Q: How does an antibody grip a mostly helical patch where basic and acidic side chains lie among a few nonpolar ones? Covering charged groups costs them their water, and that is the problem posed by this site on L-rhamnose mutarotase from Alphaproteobacteria.

The target sequence is: MDLAAESATLEAYDDAHATGQTPRAVIKALHRHGIAEMEIFRAGHRLVMILHLGEEFDPAGLAESERTDPDLAAWQLRMTTLQRAPFGDGEPWPEAHAVFRLSDHLSNKEMT

The starting antibody Fv is: VH: QVQLVQSGAEVKKPGASVKVSCKASGYTFTGYDAHWVRQAPGQGLEWMGEIWTKYGYTNYNEKFKSRVTMTRDTSTSTVYMELSSLRSEDTAVYYCAREVEPLFFDLWGQGTTVTVSS VL: DIQMTQSPSSLSASVGDRVTITCRASQGVGLQLAWYQQKPGKAPKLLIYSASNLHTGVPSRFSGSGSGTDFTFTISSLQPEDIATYYCQQGYLLPWTFGQGTKLEIK

The predicted pose of the binder on its target:
């Protein structure tokens, strides 16, 4: 995910996600649908999100809430005005794949 | 049937603590978070804090954060609010309430009167 | 904290009158606004949620409107049993906050 590179956009994004500034409806929806943790990191205009999914993860229920709850819909719209898909019209949060794991390189396989 | 039933009235001296209970019945306790709201005589409603009944997370109004503790017992479907270092201005009716989506209080306990006097 | 200011603080009206109470938030709360009715010695009762939706079992003479910072609660035809104090409440950000209340009396 990327943000528009304007300093006002970066500040608006950080402010909206500051502790106590994110609408309670958003926080409760994430937890109610089984997202155990969500972390968003920003370096300049670039964002990386890490999700930890709980046992009761319900992506269909979350998507339904986002369509039917006007305050969740308003939050998504507000985020859309700040965010840019990193590859044009593609997914705003494309899935990343692993390129390197140090543990894959810690092996005694030379004998077998 | 669907109800919140609170413990009885309390009379306390300044500096003491009070612990109010709120027992849920008729619904899945861990499916709904609980809140505490108080009302001083002749005054409006004041939110004190919440407890997430499934996981036990709490968020307190900053005004009370140093003196309030909220807990729950999922085996008895009961939430508790303890307020310490009581002052005369803590004299109020204390309500527990159930939060529902969209985030409002559809169910309230009957209230617990706490009187703090010397 | 988001402050909720109700107007008026009290009012008297006759049975059958249209009654209007307003609630102003110090910052936008979207549609995360509820209206409660409280009778003396009783717990509050939810009437309106999400600014305009009637809670189950609430008479249709009660209505709500607004979004953002300015909200209105209306009783279309006042009944004797509507004597109470009415509160608005925002659920947008913690701490959740209530208006100071509007005491409604019958002339």
């Amino acid at each position: 995910m990327d943000l528009a590179a304007e300093s006002a956009t970066l500040e608006a994004y950080d402010d909206a996600h500051a502790t106590g500034q994110t609408p309670r409806a958003v926080i409760k929806a994430l937890h109610r649908h089984g997202i155990a943790e969500m972390e968003i990191f920003r370096a300049g205009h670039r964002l990386v999100m890490i999700l930890h999914l709980g046992e009761e993860f319900d992506p269909a229920g979350l998507a339904e809430s986002e369509r039917t709850d006007p305050d969740l819909a308003a939050w998504q719209l507000r985020m859309t005005t700040l965010q840019r898909a990193p590859f044009g019209d593609g997914e705003p949060w494309p899935e990343a794949h692993a390129v390197f794991r140090l543990s894959d390189h810690l092996s005694n396989k030379e004998m077998t | 049937q669907v109800q919140l039933v609170q413990s009885g009235a309390e009379v306390k001296k300044p500096g003491a603590s009070v612990k109010v209970s709120c027992k849920a019945s008729g619904y899945t306790f861990t499916g709904y978070d609980a809140h505490w709201v108080r009302q001083a005589p002749g005054q409006g409603l004041e939110w004190m804090g919440e407890i997430w009944t499934k996981y036990g997370y709490t968020n307190y109004n900053e005004k009370f954060k140093s003196r309030v503790t909220m807990t729950r017992d999922t085996s008895t479907s009961t939430v508790y609010m303890e307020l310490s270092s009581l002052r005369s201005e803590d004299t109020a009716v204390y309500y527990c309430a159930r939060e529902v989506e969209p985030l409002f209080f559809d169910l309230w306990g009957q209230g617990t009167t706490v009187t703090v006097s010397s | 904290d988001i402050q909720m200011t109700q107007s008026p603080s009290s009012l008297s009206a006759s049975v059958g009158d249209r009654v209007t109470i307003t609630c102003r938030a110090s910052q936008g709360v979207g549609l995360q606004l509820a209206w409660y009715q409280q009778k003396p010695g009783k717990a509050p009762k939810l009437l309106i949620y999400s600014a305009s939706n009637l809670h189950t079992g609430v008479p249709s003479r009660f209505s709500g409107s607004g979004s953002g910072t300015d909200f209105t609660f209306t009783i279309s035809s006042l009944q004797p049993e509507d004597i109470a104090t009415y509160y608005c409440q925002q659920g947008y950000l913690l701490p959740w906050t209530f208006g100071q209340g509007t005491k409604l009396e019958i002339k």

A: Single and combined mutations offer clues. All structures and binding effects here are computed predictions, not measurements. Antibody residues carry HC for heavy chain or LC for light chain, and unprefixed residues are the target's. Numbering runs sequentially along each chain, not by an antibody scheme.

Q: What comes of the first step, HC p.Tyr55Ile in CDR-H2 with LC p.Trp96Tyr in CDR-L3?

A: Predicted binding is stronger, and this becomes the parent sequence for the next step. The old rings only graze the target, whereas HC Ile55 packs against His31 and LC Tyr96 against Arg24. The smaller side chains may settle more closely, though neither can be credited alone.

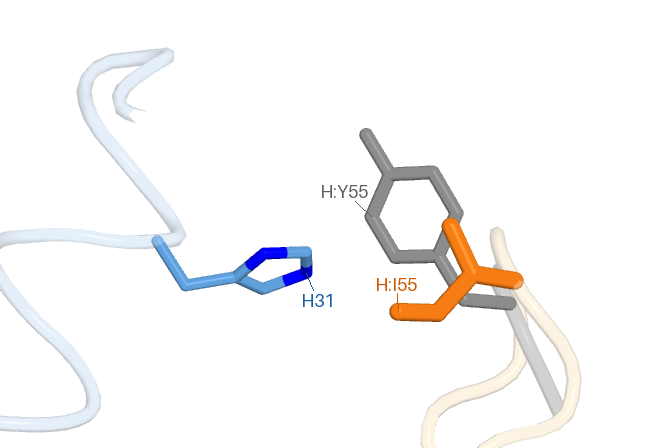
HC p.Tyr55Ile beside His31, with the old side chain gray, the new one orange and the target residue blue. Dashes in these pictures mark polar contacts in a single prediction; the discussion ignores those that don't recur across predictions.

Q: And LC p.Tyr96Leu, at that same CDR-L3 position?

A: Predicted binding is weaker, so tyrosine stays. Leucine makes no lasting contact with Arg24, and HC Leu103 also loses its packing against Ala25. Tyrosine may offer a reach that leucine lacks, without tryptophan's bulk.

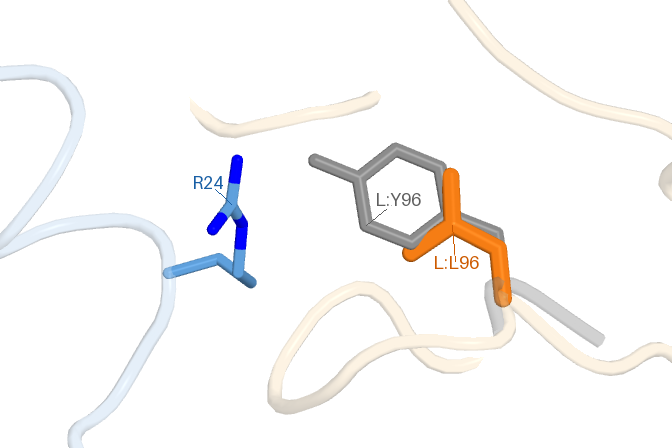
LC p.Tyr96Leu beside target Arg24.

Q: What about LC p.Tyr92Arg with LC p.Leu94Trp, both in CDR-L3?

A: The pair makes predicted binding much weaker. In the parent sequence, LC Tyr92 rests on Pro23 and shares a backbone hydrogen bond with Arg24, while LC Leu94 lies against Arg24. The variant cannot be placed reliably, so charge repulsion or crowding near that arginine is only a guess.

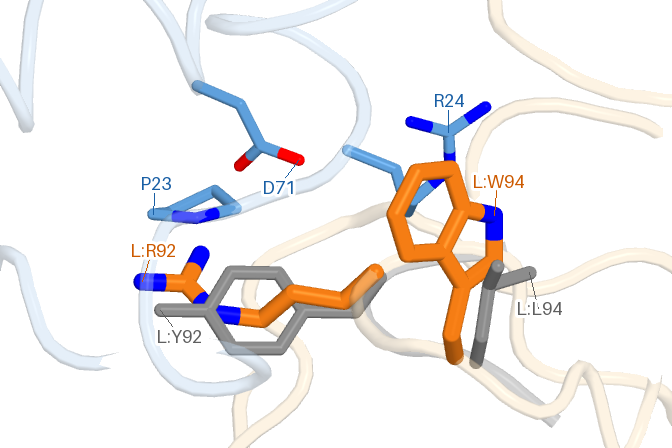
LC p.Tyr92Arg and LC p.Leu94Trp with target Pro23, Arg24 and Asp71.

Q: How does HC p.Asp33Glu in CDR-H1 fare alongside LC p.Tyr92Val?

A: Predicted binding is far weaker. HC Glu33 retains the salt bridge to Lys28, and LC Val92 retains the contacts with Pro23 and Arg24. However, LC Leu31 loses its packing against Pro70 and its backbone hydrogen bond to Asp71. Either mutation might shift how the light chain sits.

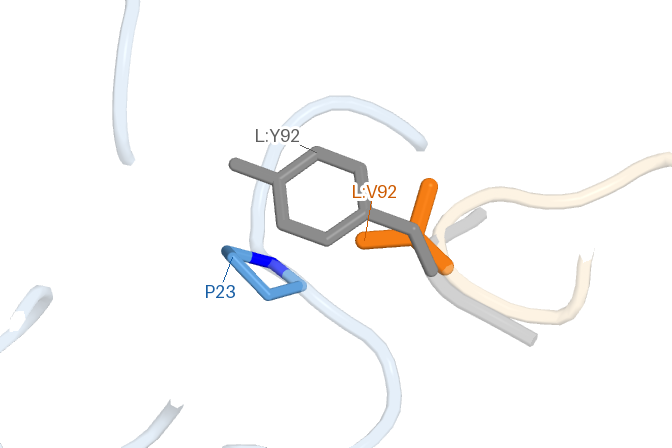
LC p.Tyr92Val beside target Pro23.

Q: In CDR-H3, what does HC p.Glu101Asn do?

A: It leaves predicted binding about the same and is not kept. Glutamate lies against Arg32, while the shorter, neutral asparagine only brushes Arg32 and Asp69. That packing apparently adds little, or removing a negative charge near Asp69 offsets its loss.

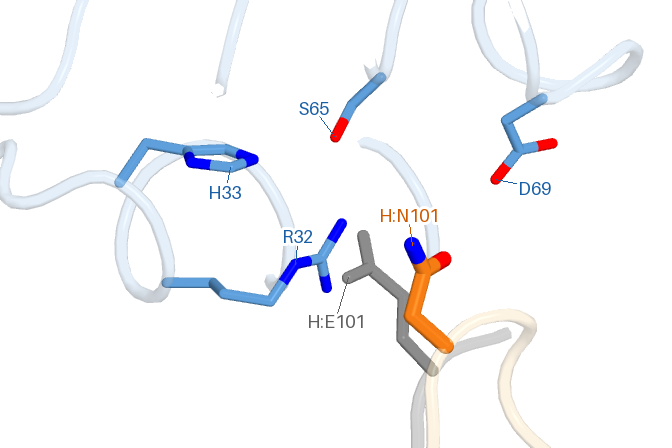
HC p.Glu101Asn among target Arg32, His33, Ser65 and Asp69.

Q: Suppose two acids go in, HC p.Val100Glu in CDR-H3 and LC p.Gly91Glu in CDR-L3?

A: Predicted binding is essentially unchanged, and the parent sequence stands. Before and after, the HC position merely skims Arg32 and the LC position Arg24. Neither acid forms a salt bridge, and a new hydrogen bond from HC Glu101 to Ser65 brings no evident net gain.

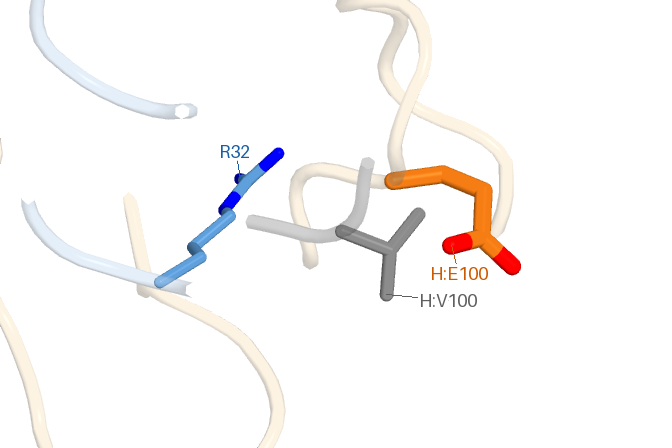
HC p.Val100Glu beside target Arg32.

Q: What follows from LC p.Gly30Lys in CDR-L1?

A: Weaker predicted binding, so glycine remains. Both residues make only glancing contact with Asp71, and the lysine forms no salt bridge. The contacts do not explain the loss, though the loop may need glycine's backbone freedom.

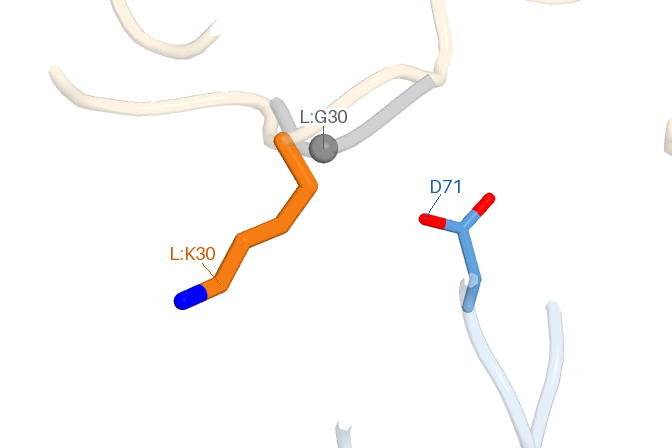
LC p.Gly30Lys beside target Asp71.

Q: And shortening a CDR-H3 side chain with HC p.Leu103Ala?

A: With alanine, predicted binding is weaker. Leucine nestles against Arg24, Ala25 and Lys28, and alanine holds none of those contacts. Arginine and lysine have hydrocarbon stems beneath their charged tips, which probably give leucine a nonpolar surface to cover.

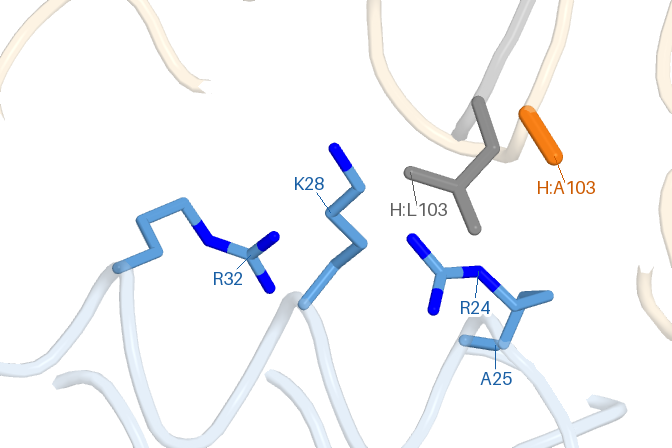
HC p.Leu103Ala with target Arg24, Ala25, Lys28 and Arg32.

Q: Next door, what happens with HC p.Pro102Arg?

A: Predicted binding becomes stronger, and the mutation joins the parent sequence. Proline hardly reaches Asp69, whereas arginine lies against it and forms a salt bridge. The gain plausibly comes from a positive charge on a side chain long enough to meet this acidic loop residue.

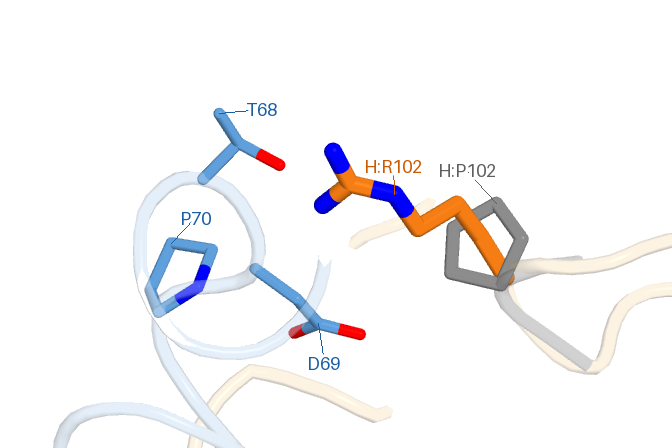
HC p.Pro102Arg with target Thr68, Asp69 and Pro70.

Q: How about HC p.Lys54Ser in CDR-H2?

A: There is little change in predicted binding, and lysine stays. Its salt bridge to Glu56 disappears in the variant, where serine just grazes His31. That bridge may earn little more than it costs in displaced water.

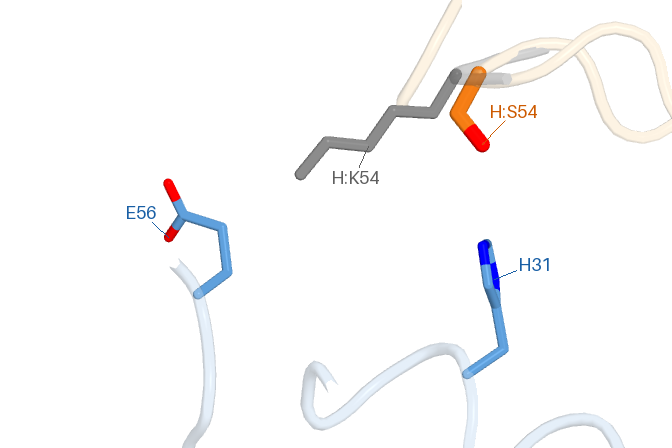
HC p.Lys54Ser with target His31 and Glu56.

Q: What if one step combines HC p.Lys54Arg, LC p.Tyr92Phe and LC p.Tyr96Trp?

A: Together they give weaker predicted binding. HC Arg54 trades the Glu56 bridge for a hydrogen bond to His31, LC Phe92 preserves the Pro23 and Arg24 contacts, and HC Glu99 gains packing against Lys28. LC Trp96 largely lets go of Arg24. That loss fits the earlier results at this position, but it is not isolated here.

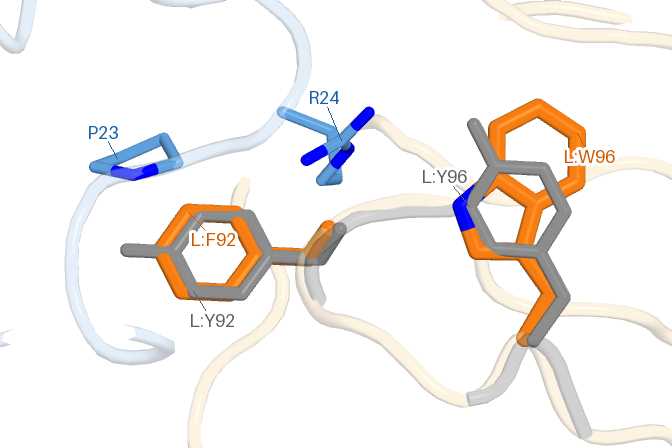
LC p.Tyr92Phe and LC p.Tyr96Trp with target Pro23 and Arg24.

Q: And HC p.Leu103Trp with LC p.Leu31Met in CDR-L1 and LC p.Tyr96Trp?

A: Predicted binding is much weaker, and no dependable arrangement of the complex emerges. The replaced residues meet the helix around Arg24 and Lys28, as well as Pro70 and Asp71. HC Trp103 may be too bulky for leucine's place, but the three effects cannot be separated.

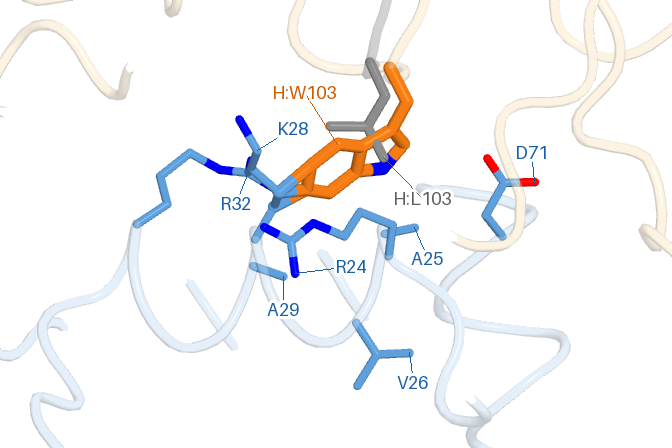
HC p.Leu103Trp with target residues including Arg24, Ala25, Lys28 and Asp71.

Q: What is the result of HC p.Glu99Lys in CDR-H3 with LC p.Leu94Gln?

A: Far weaker predicted binding. In the parent sequence, HC Glu99 forms a salt bridge with Lys28 and LC Leu94 packs against Arg24. Lysine could repel Lys28, and glutamine is a more polar packing partner, but without a trustworthy model of this complex both ideas remain inferences.

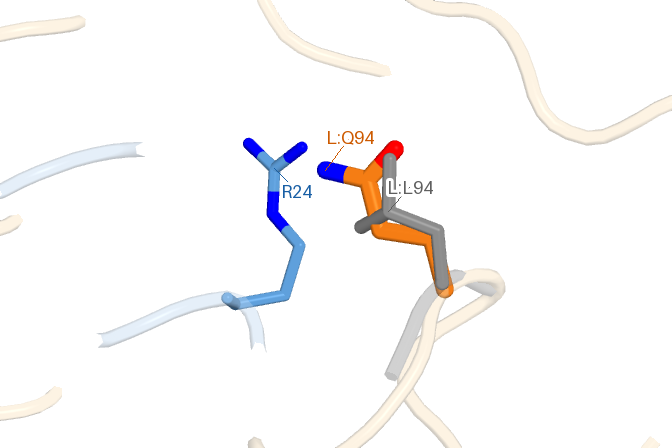
LC p.Leu94Gln beside target Arg24, with the variant laid onto the parent sequence's pose.

Q: How does HC p.Leu103Tyr do on its own?

A: Predicted binding turns out much weaker. Tyrosine keeps the Ala25 contact and adds a hydrogen bond to Asp69, but gives up packing against Arg24 and Lys28. HC Trp52 loses its Lys28 contact too. Taken with alanine, this suggests a space that suits a medium-sized aliphatic side chain.

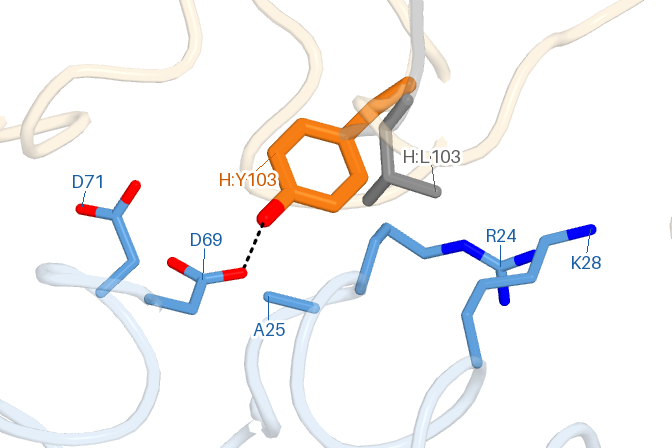
HC p.Leu103Tyr among target Arg24, Ala25, Lys28, Asp69 and Asp71.

Q: What about LC p.Leu31Tyr and LC p.Gln32Ser in CDR-L1, together with LC p.Gly91Ser?

A: This step gives stronger predicted binding, and all three enter the parent sequence. LC Tyr31 keeps leucine's packing against Pro70 and backbone hydrogen bond to Asp71. LC Ser32 still hydrogen-bonds to Asp71, and exchanges glutamine's packing there for a backbone hydrogen bond. LC Ser91, like glycine, scarcely meets Arg24. An aromatic ring often suits proline, and the small LC Ser32 may let the backbone approach the aspartate, but the credit belongs to the set.

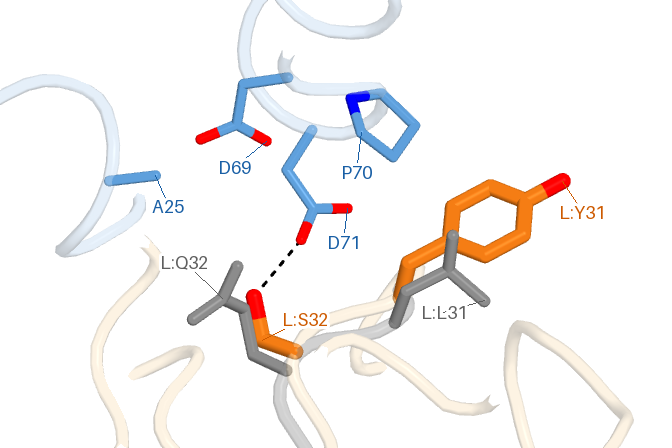
LC p.Leu31Tyr and LC p.Gln32Ser with target Ala25, Asp69, Pro70 and Asp71.

Q: In this background, what does HC p.Lys54Ser do?

A: Predicted binding again holds about level, and the mutation is not adopted. A hydrogen bond to His31 replaces the Glu56 bridge. Meanwhile HC Arg102 swaps its Asp69 salt bridge for a hydrogen bond to the Thr68 backbone, so these polar contacts may compensate for one another.

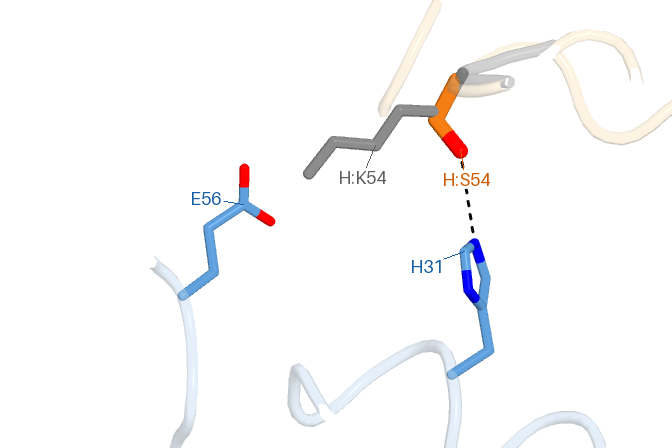
HC p.Lys54Ser shown with target His31 and Glu56.

Q: And LC p.Leu94Pro in CDR-L3?

A: Proline makes predicted binding far weaker, although it still lies against Arg24. HC Glu99 gains packing against Lys28, and HC Arg102 trades its Asp69 bridge for the Thr68 backbone. That trade comes without a net penalty in the previous step, so the contacts leave this loss unexplained. Proline's constrained backbone may distort the loop.

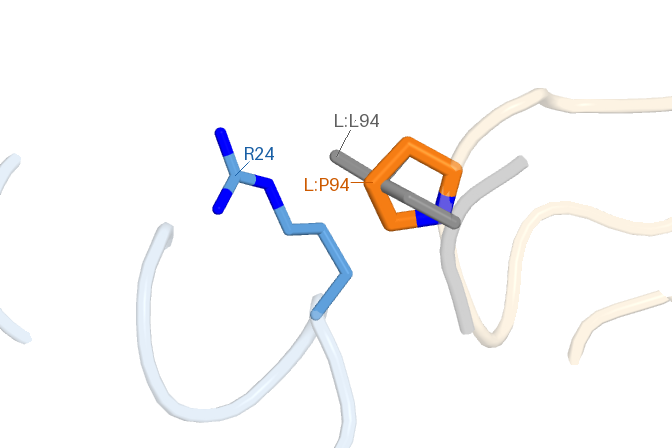
LC p.Leu94Pro beside target Arg24.

Q: Which design comes out best overall?

A: The one carrying HC p.Tyr55Ile, HC p.Pro102Arg, LC p.Leu31Tyr, LC p.Gln32Ser, LC p.Gly91Ser and LC p.Trp96Tyr. Its predicted binding is much stronger than the starting antibody's, with moderate confidence in the modelled interface.

Its sequence is: VH: QVQLVQSGAEVKKPGASVKVSCKASGYTFTGYDAHWVRQAPGQGLEWMGEIWTKIGYTNYNEKFKSRVTMTRDTSTSTVYMELSSLRSEDTAVYYCAREVERLFFDLWGQGTTVTVSS VL: DIQMTQSPSSLSASVGDRVTITCRASQGVGYSLAWYQQKPGKAPKLLIYSASNLHTGVPSRFSGSGSGTDFTFTISSLQPEDIATYYCQQSYLLPYTFGQGTKLEIK

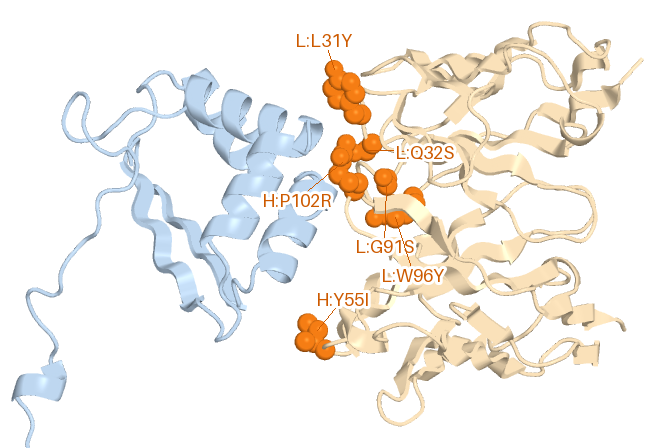
The whole final complex, with the target pale blue, the antibody pale orange and side chains that differ from the start as orange spheres.

Q: So what does this target want from a binder?

A: The predictions favor surrounding Arg24 and Lys28 with both acids and well-fitted packing. HC Asp33, HC Glu50 and HC Glu99 supply the salt bridges, while aliphatic HC Leu103 and LC Leu94 and aromatic HC Trp52 and LC Tyr96 supply the packing. Nearby, LC Tyr92 covers Pro23 and HC Ile55 meets His31. Along Asp69 to Asp71, they favor a long positive side chain at HC 102 and, as part of a set, an aromatic ring at LC 31 with a small polar residue at LC 32. HC 54 tolerates serine, and HC 101 asparagine.

They argue against alanine or a large ring at HC 103, leucine at LC 96, proline at LC 94 and lysine at LC 30. Reversing the charge at HC 99, lengthening HC Asp33 and replacing LC Tyr92 also look risky, though that evidence comes only from combined mutations.